The target is an antitoxin Xre/MbcA/ParS-like toxin-binding domain-containing protein from Rhodanobacteraceae.

Target sequence: MRQAVRSSKASDSLRNVSEELRGLDRVRDAAVQRAFSVLEEQHAAIAHLVIQSIGDRQRAARWMCMHQRAFGGRSAYDLLAEGDVDTVCDRLTANMPVPTIASQRDAAY

Starting minibinder: PSLEDYRKLVEAFINYVKTFLKPAGKTALEYIKRGDKEKLESHLKEVVHVLKAFGKWFIKQYEELAAQ

The predicted pose of the binder on its target:
């Protein structure tokens, strides 16, 4: 008499964990993008600076949410909420390479 | 310092004007056109923060070149 392989129960448990974590990742990713849309609407100059410094909108949105040692373990959003815009702008400007800035002059059209 | 070093600094300034200041000015004019004073004031305040950050960076680059 054959019995079903019991490994499917452990597989189902790990599948559920994996699906739950992926679901949380999708919720977090959506929240990250919604937060950046709010930034673009309410703080357009900063949002533009982040995109330009980081390279693209998706990475800029994630960068804003990162806990950074340079911010004492806080995110850029935490600093902005406290009114500390200058520290965020200083960080973004210091990371901009001079040759990269010069190479974008043709894109000014 | 070499002419190439100064050229890179000048090009960084030109790029900053093109990629940030011009778009920021266009955004300010849009807020003026639609009469949104609160958005305009908030926007200009943020532009000032960015100007300060770039100005500090630019001065530092120049001082490092001049100290060579």
């Amino acid at each position: 008499m054959r019995q079903a392989v019991r490994s499917s129960k452990a597989s189902d448990s790990l599948r559920n964990v994996s699906e739950e974590l992926r679901g949380l990742d999708r919720v977090r990713d959506a929240a990250v993008q919604r937060a950046f849309s709010v930034l673009e609407e309410q703080h357009a100059a900063i949002a533009h600076l982040v995109i330009q410094s980081i390279g693209d909108r998706q990475r800029a949105a994630r960068w804003m949410c990162m806990h950074q040692r340079a911010f004492g373990g806080r995110s850029a959003y935490d600093l902005l909420a406290e009114g500390d815009v200058d520290t965020v702008c200083d960080r973004l400007t210091a990371n901009m390479p001079v040759p990269t800035i010069a190479s974008q002059r043709d894109a000014a059209y | 310092p070499s002419l190439e070093d100064y050229r890179k600094l000048v090009e960084a300034f030109i790029n900053y004007v093109k990629t940030f200041l011009k778009p920021a000015g266009k955004t300010a004019l849009e807020y003026i056109k639609r009469g949104d004073k609160e958005k305009l004031e908030s926007h200009l305040k943020e532009v000032v923060h960015v100007l300060k950050a770039f100005g500090k960076w630019f001065i530092k680059q120049y001082e490092e070149l001049a100290a060579q």

Nothing here has been measured: every structure and every effect on binding is a model's prediction.

## Mutant 1: positions 53 and 54

The mutant p.Ala53Leu + p.Phe54Tyr, in the binder's second helix, is superior to the start by the score and becomes the incumbent. The starting design cannot be placed reliably on the target, but now Leu53 rests against target Cys89 and Thr93, and Tyr54 against target Leu49 and Met96. Both side chains suit this largely nonpolar patch, though their contributions cannot be separated here.

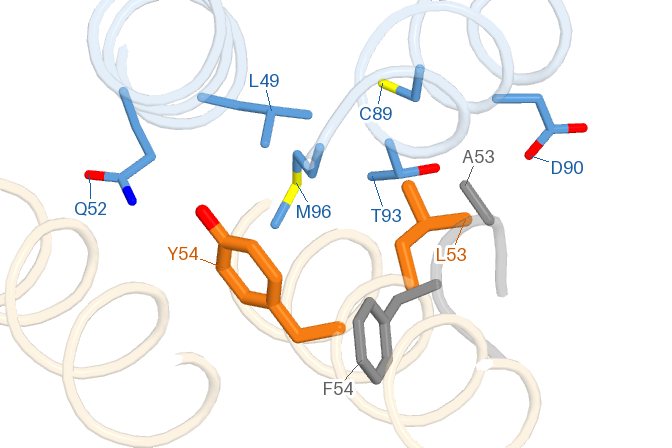
The mutations p.Ala53Leu + p.Phe54Tyr near target Leu49, Cys89, Thr93 and Met96, with old side chains gray, new ones orange and target residues blue. Dashes in these pictures mark polar contacts in a single prediction; a bond that most other predictions lack is treated as absent in the text.

## Mutant 2: positions 8, 15 and 49

By the score, p.Lys8Glu + p.Asn15Asp + p.His49Arg is far inferior. In the incumbent's first helix, Lys8 meets target Thr100 and Asn15 grazes target Gln52, while His49 in the second hydrogen-bonds to target Asp86. All the mutations can alter charge, but with no dependable model of the complex, none can be singled out.

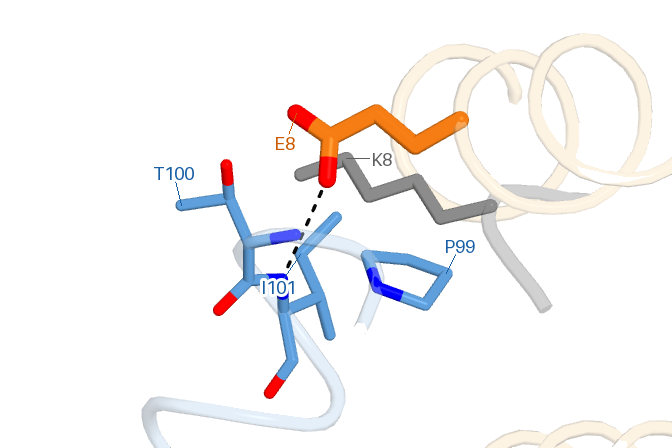
The mutation p.Lys8Glu beside target Pro99, Thr100 and Ile101.

## Mutant 3: position 61

The second-helix mutation p.Gln61Asn scores about level with the incumbent and is not kept. Either amide lies against target Val98, so this contact seems to tolerate a shorter side chain.

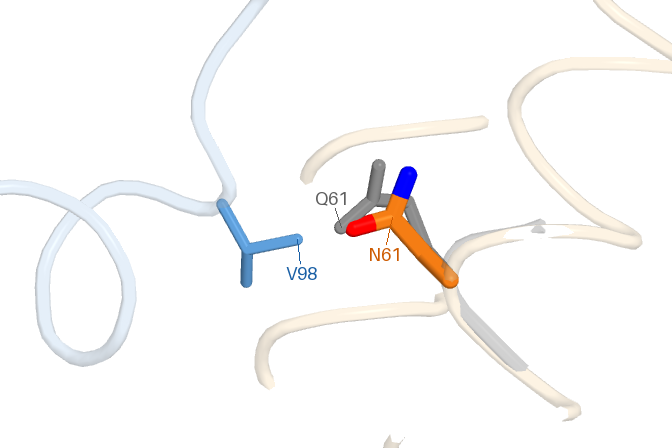
The mutation p.Gln61Asn next to target Val98.

## Mutant 4: positions 12, 24 and 56

Combining p.Ala12Leu + p.Ala24Ile + p.Lys56Arg gives an inferior score and an uncertain placement. Binder Ala12 originally brushes target Val98 and Pro99, binder Ala24 skims target His48, and binder Lys56 forms a salt bridge with target Asp90. Larger residues may crowd the alanine sites, or arginine may fit the bridge less well.

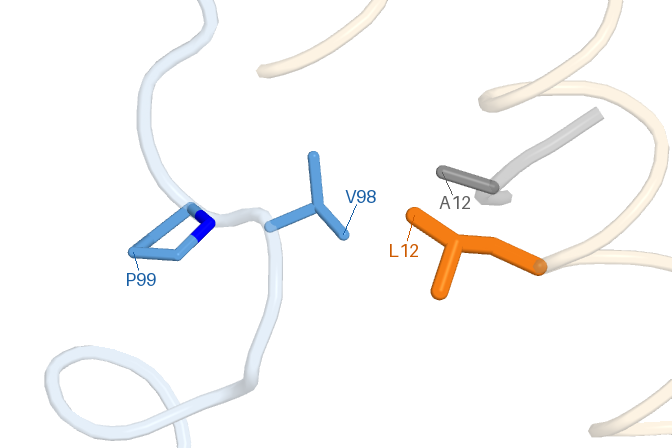
The mutation p.Ala12Leu with target Val98 and Pro99.

## Mutant 5: positions 9, 19 and 46

The mutant p.Leu9Asp + p.Thr19Trp + p.Glu46Tyr is far inferior by the score, with no clear docking arrangement. The incumbent's Leu9 and Thr19 only just reach target Val98 and Gln52, respectively, whereas its Glu46 hydrogen-bonds to target His43 and lies against that residue and Ile46. Losing a carboxylate suited to histidine could matter, as could the new charge at 9 or bulk at 19.

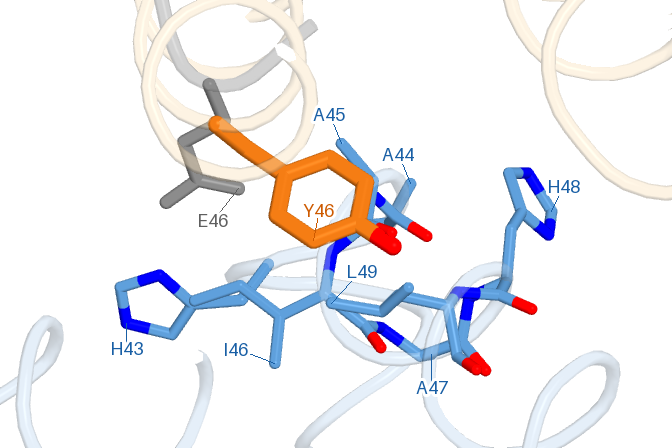
The mutation p.Glu46Tyr, overlaid on the incumbent's pose, near target His43 and Ile46.

## Mutant 6: positions 5, 9 and 31

In the first helix, p.Asp5Gly + p.Leu9Phe + p.Tyr31His proves far inferior by the score. The original residues make only glancing contact with target Gln104, Val98 and Glu41, respectively, which does little to explain why the placement becomes unreliable. One possibility is that flexible glycine destabilizes the helix.

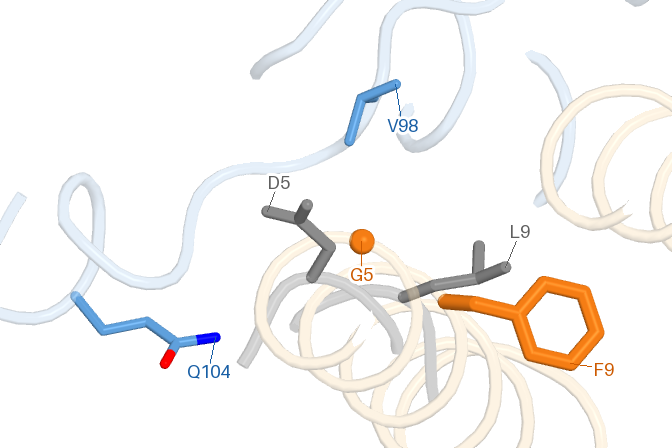
The mutations p.Asp5Gly + p.Leu9Phe near target Val98 and Gln104.

## Mutant 7: position 54

The reversion p.Tyr54Phe is far inferior by the score. Binder Tyr54 sits against target Leu49 and Met96, and removing just its hydroxyl leaves no trustworthy complex. Phenylalanine could offer similar nonpolar packing, which suggests that the hydroxyl has a polar role of its own.

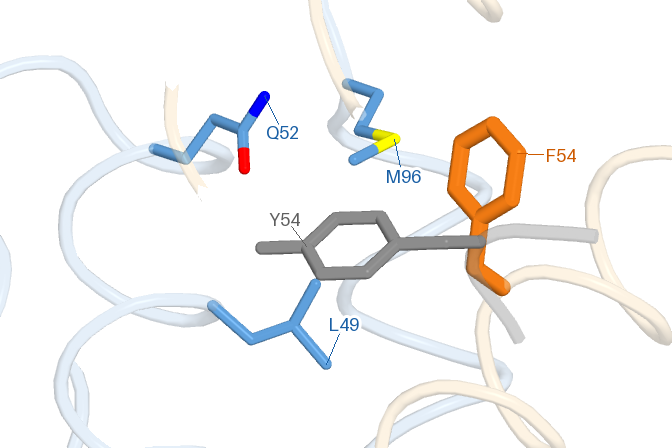
The mutation p.Tyr54Phe among target Leu49, Gln52 and Met96.

## Mutant 8: positions 9 and 16

With p.Leu9Val + p.Tyr16Phe, the score is far inferior and the docking uncertain. Binder Leu9 is peripheral, but Tyr16 on the same helix nestles against target Gln52 and Met96 and hydrogen-bonds to the backbone of target Pro97. Phenylalanine has no hydroxyl for that bond, a plausible cause, although the valine may contribute.

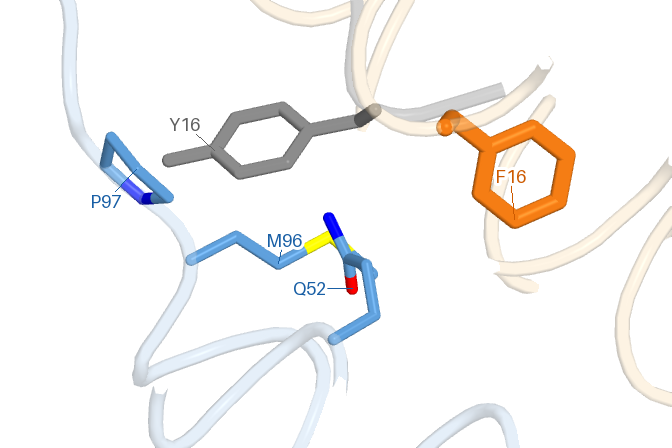
The mutation p.Tyr16Phe beside target Gln52, Met96 and Pro97.

## Mutant 9: position 19

The mutation p.Thr19Ile is far inferior by the score. Binder Thr19 only grazes target Gln52, yet with nonpolar isoleucine there, the model finds no convincing placement. The contacts do not explain so large an effect.

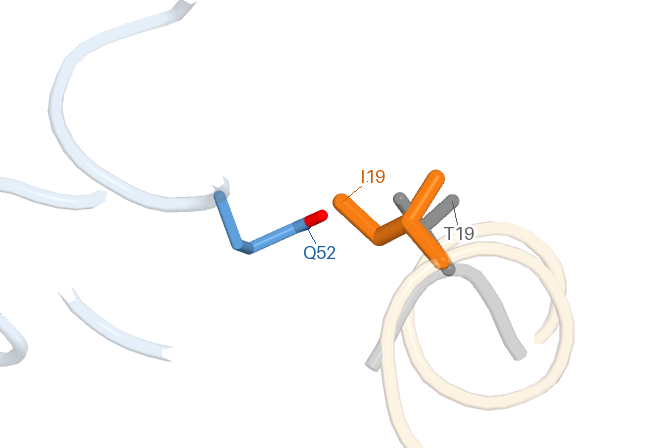
The mutation p.Thr19Ile, overlaid on the incumbent's pose, by target Gln52.

## Mutant 10: positions 5 and 47

The pair p.Asp5Leu + p.Val47Ala comes out far inferior by the score. Binder Asp5 and Val47 lightly touch target Gln104 and Ala45, respectively, and the mutant's position on the target is unresolved. Trimming the valine might loosen local packing, but these faint contacts offer little evidence.

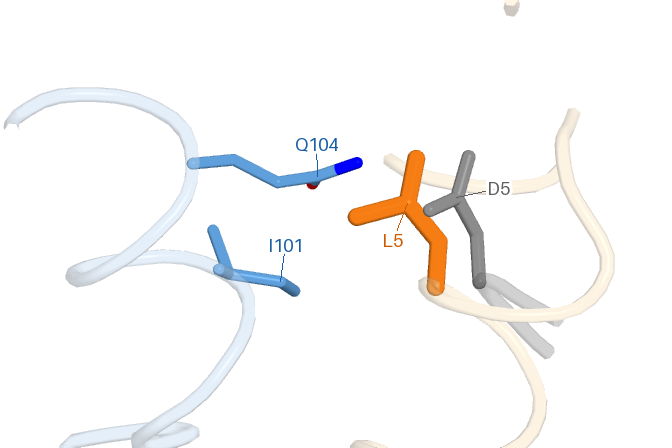
The mutation p.Asp5Leu, overlaid on the incumbent's pose, near target Ile101 and Gln104.

## Mutant 11: position 43

By the score, p.His43Trp in the binder's second helix is far inferior. The histidine fits against target Ala44 and Ala45, while tryptophan yields no reliable complex. Those small alanines leave the target's helix backbone close by, so there may be no room for a bigger ring.

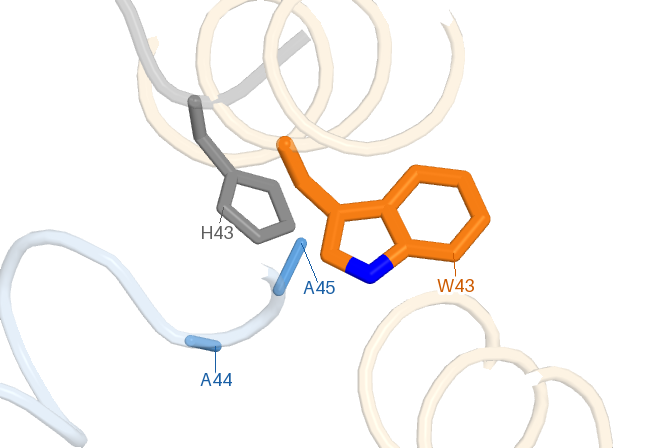
The binder mutation p.His43Trp beside target Ala44 and Ala45.

## Mutant 12: positions 31 and 50

The mutant p.Tyr31Gln + p.Val50Ile is inferior by the score and cannot be docked with confidence. Binder Tyr31 skims target Glu41, and binder Val50 presses on target Leu49. Isoleucine keeps the hydrophobic character but might overfill that spot; losing the ring at 31 is another candidate.

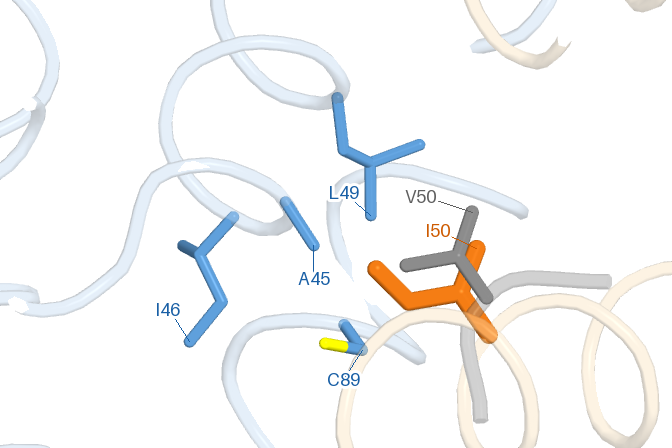
The mutation p.Val50Ile among target Ala45, Ile46, Leu49 and Cys89.

## Mutant 13: positions 24 and 39

For p.Ala24Lys + p.Lys39Ser, the score is far inferior and the placement doubtful. Binder Ala24 and Lys39 make marginal contact with target His48 and Glu41, respectively. A long lysine may be awkward at 24, and serine at 39 removes a positive charge near an acidic residue.

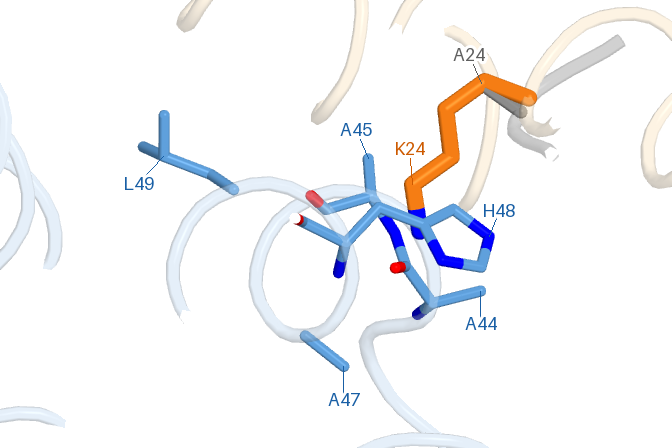
The mutation p.Ala24Lys, overlaid on the incumbent's pose, near target Ala44, Ala45 and His48.

## Mutant 14: positions 19, 23 and 27

In the first helix, p.Thr19Ile + p.Pro23Ala + p.Thr27Asn is far superior by the score and becomes the incumbent. Binder Ile19 makes fuller contact with target Gln52, and Ala23 lies against target His48 as the proline did. Binder Asn27 preserves the hydrogen bond to His48 and adds contact with target Ala44. Elsewhere, binder Lys39 gains hydrogen bonds to the target backbone at Glu41 and Gln42.

Proline interrupts a helix's backbone hydrogen bonding, so replacing it may help this stretch settle, though neither that change nor the asparagine is tested alone. Since p.Thr19Ile by itself is far inferior, its companions apparently change or outweigh its effect.

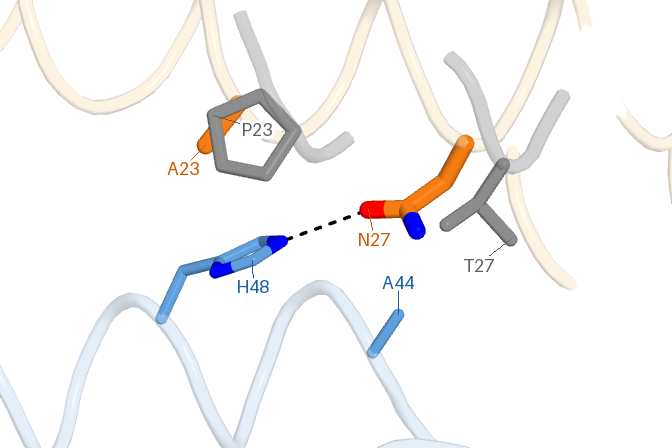
The mutations p.Pro23Ala + p.Thr27Asn beside target Ala44 and His48.

## Mutant 15: positions 16 and 57

Against the new incumbent, p.Tyr16His + p.Trp57Arg is far inferior by the score. Binder His16 keeps the contacts with target Gln52 and touches target Pro97, but loses the hydrogen bond to Pro97's backbone and the packing against target Met96. Binder Trp57 covers target Met96 and Val98 and hydrogen-bonds to Met96's backbone, whereas Arg57 meets only target Thr93. Binder Gln61 also loses contact with Val98.

This target loop seems to favor large aromatics that both cover its nonpolar side chains and bond to its backbone.

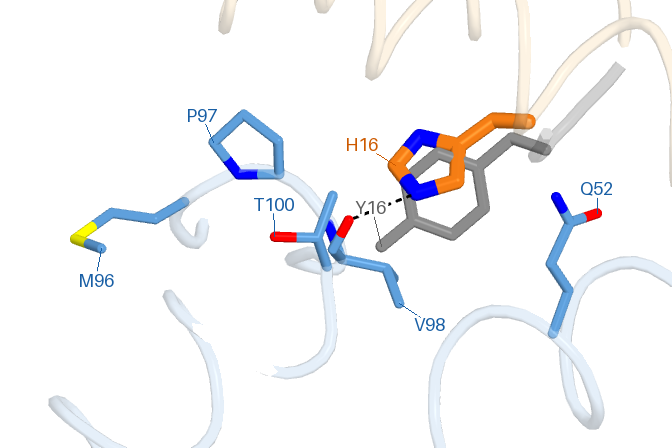
The mutation p.Tyr16His near target Gln52, Met96 and Pro97.

## Mutant 16: position 53

The reversion p.Leu53Ala is superior by the score and is carried forward. Alanine still contacts target Cys89 and Thr93. Binder Ala12, His43 and His49 gain packing against target Val98, Ala45 and Val85, respectively, while binder Ile19 loses its packing against target Gln52 and binder Lys39 its bond to target Gln42.

The smaller residue may let the helices seat differently. Together with mutant 7, this points to Tyr54 as the likelier source of the first gain, although the background has since changed.

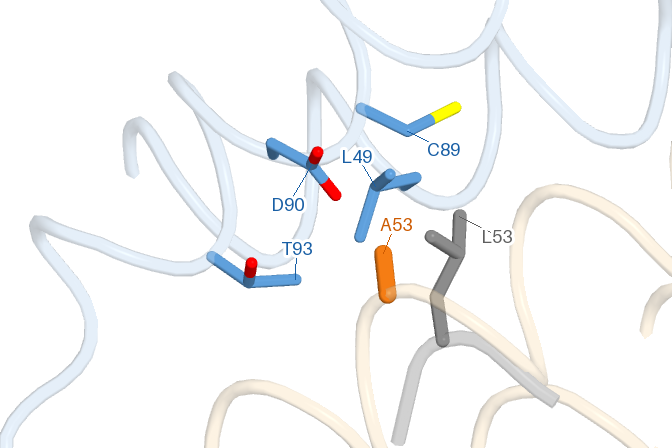
The mutation p.Leu53Ala near target Cys89 and Thr93.

## Mutant 17: positions 8, 49 and 61

The mutant p.Lys8Glu + p.His49Arg + p.Gln61Arg roughly ties with the incumbent by the score and is not kept. Binder Glu8 stays against target Thr100, adding packing and a backbone hydrogen bond at target Ile101. Binder Arg49 still meets target Val85 and trades the hydrogen bond with target Asp86 for a salt bridge. Binder Arg61 retains target Val98 and bonds to the backbone of target Met96.

However, binder Lys52 loses its own salt bridge to Asp86, and binder Tyr54 its contact with target Thr93, so gains and losses may cancel. The tie also casts suspicion on p.Asn15Asp in mutant 2, though the backgrounds differ.

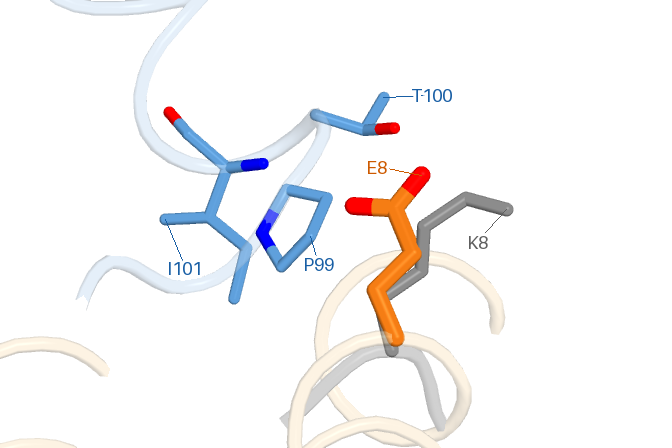
The mutation p.Lys8Glu with target Pro99, Thr100 and Ile101.

## What the predictions favor

The best design is mutant 16, which differs from the start by p.Thr19Ile + p.Pro23Ala + p.Thr27Asn + p.Phe54Tyr. It is far superior to the start by the score, with a confidently predicted interface.

Final sequence: PSLEDYRKLVEAFINYVKIFLKAAGKNALEYIKRGDKEKLESHLKEVVHVLKAYGKWFIKQYEELAAQ

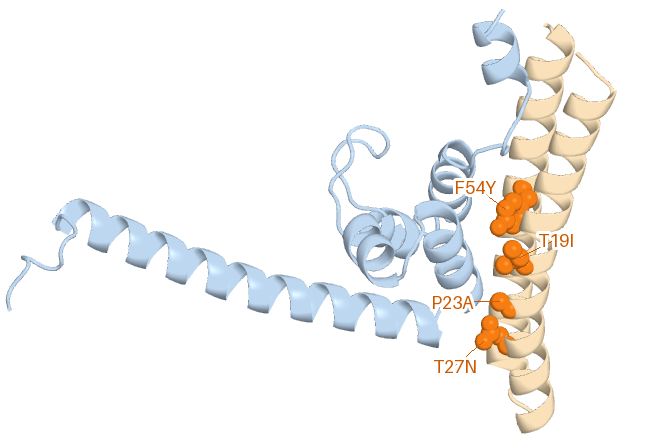
The whole final complex, with the target pale blue, the binder pale orange and side chains that differ from the start as orange spheres.

The predictions favor aromatics that can also hydrogen-bond at binder positions 16, 54 and 57. Tyr16 and Trp57 engage the target's loop from Met96 to Val98. Tyr54 packs against target Leu49, Thr93 and Met96, and in the final model it hydrogen-bonds to target Gln52, which may explain the value of its hydroxyl.

Around target Ala44, Ala45, His48 and Leu49, the favored binder offers nonpolar Phe20, Ala23 and Val50 alongside polar Asn27 and His43, with Ile19, Ala23 and Asn27 supported only as a set. Polar partners complete the interface: binder Glu46 for target His43, binder His49 and Lys52 for target Asp86, and binder Lys56 for target Asp90.

On the binder, the predictions favor keeping position 53 small and, less certainly, 12 and 24. They argue against tryptophan at 43, introducing Ile19 on its own, and replacing the central aromatics, most clearly Tyr54.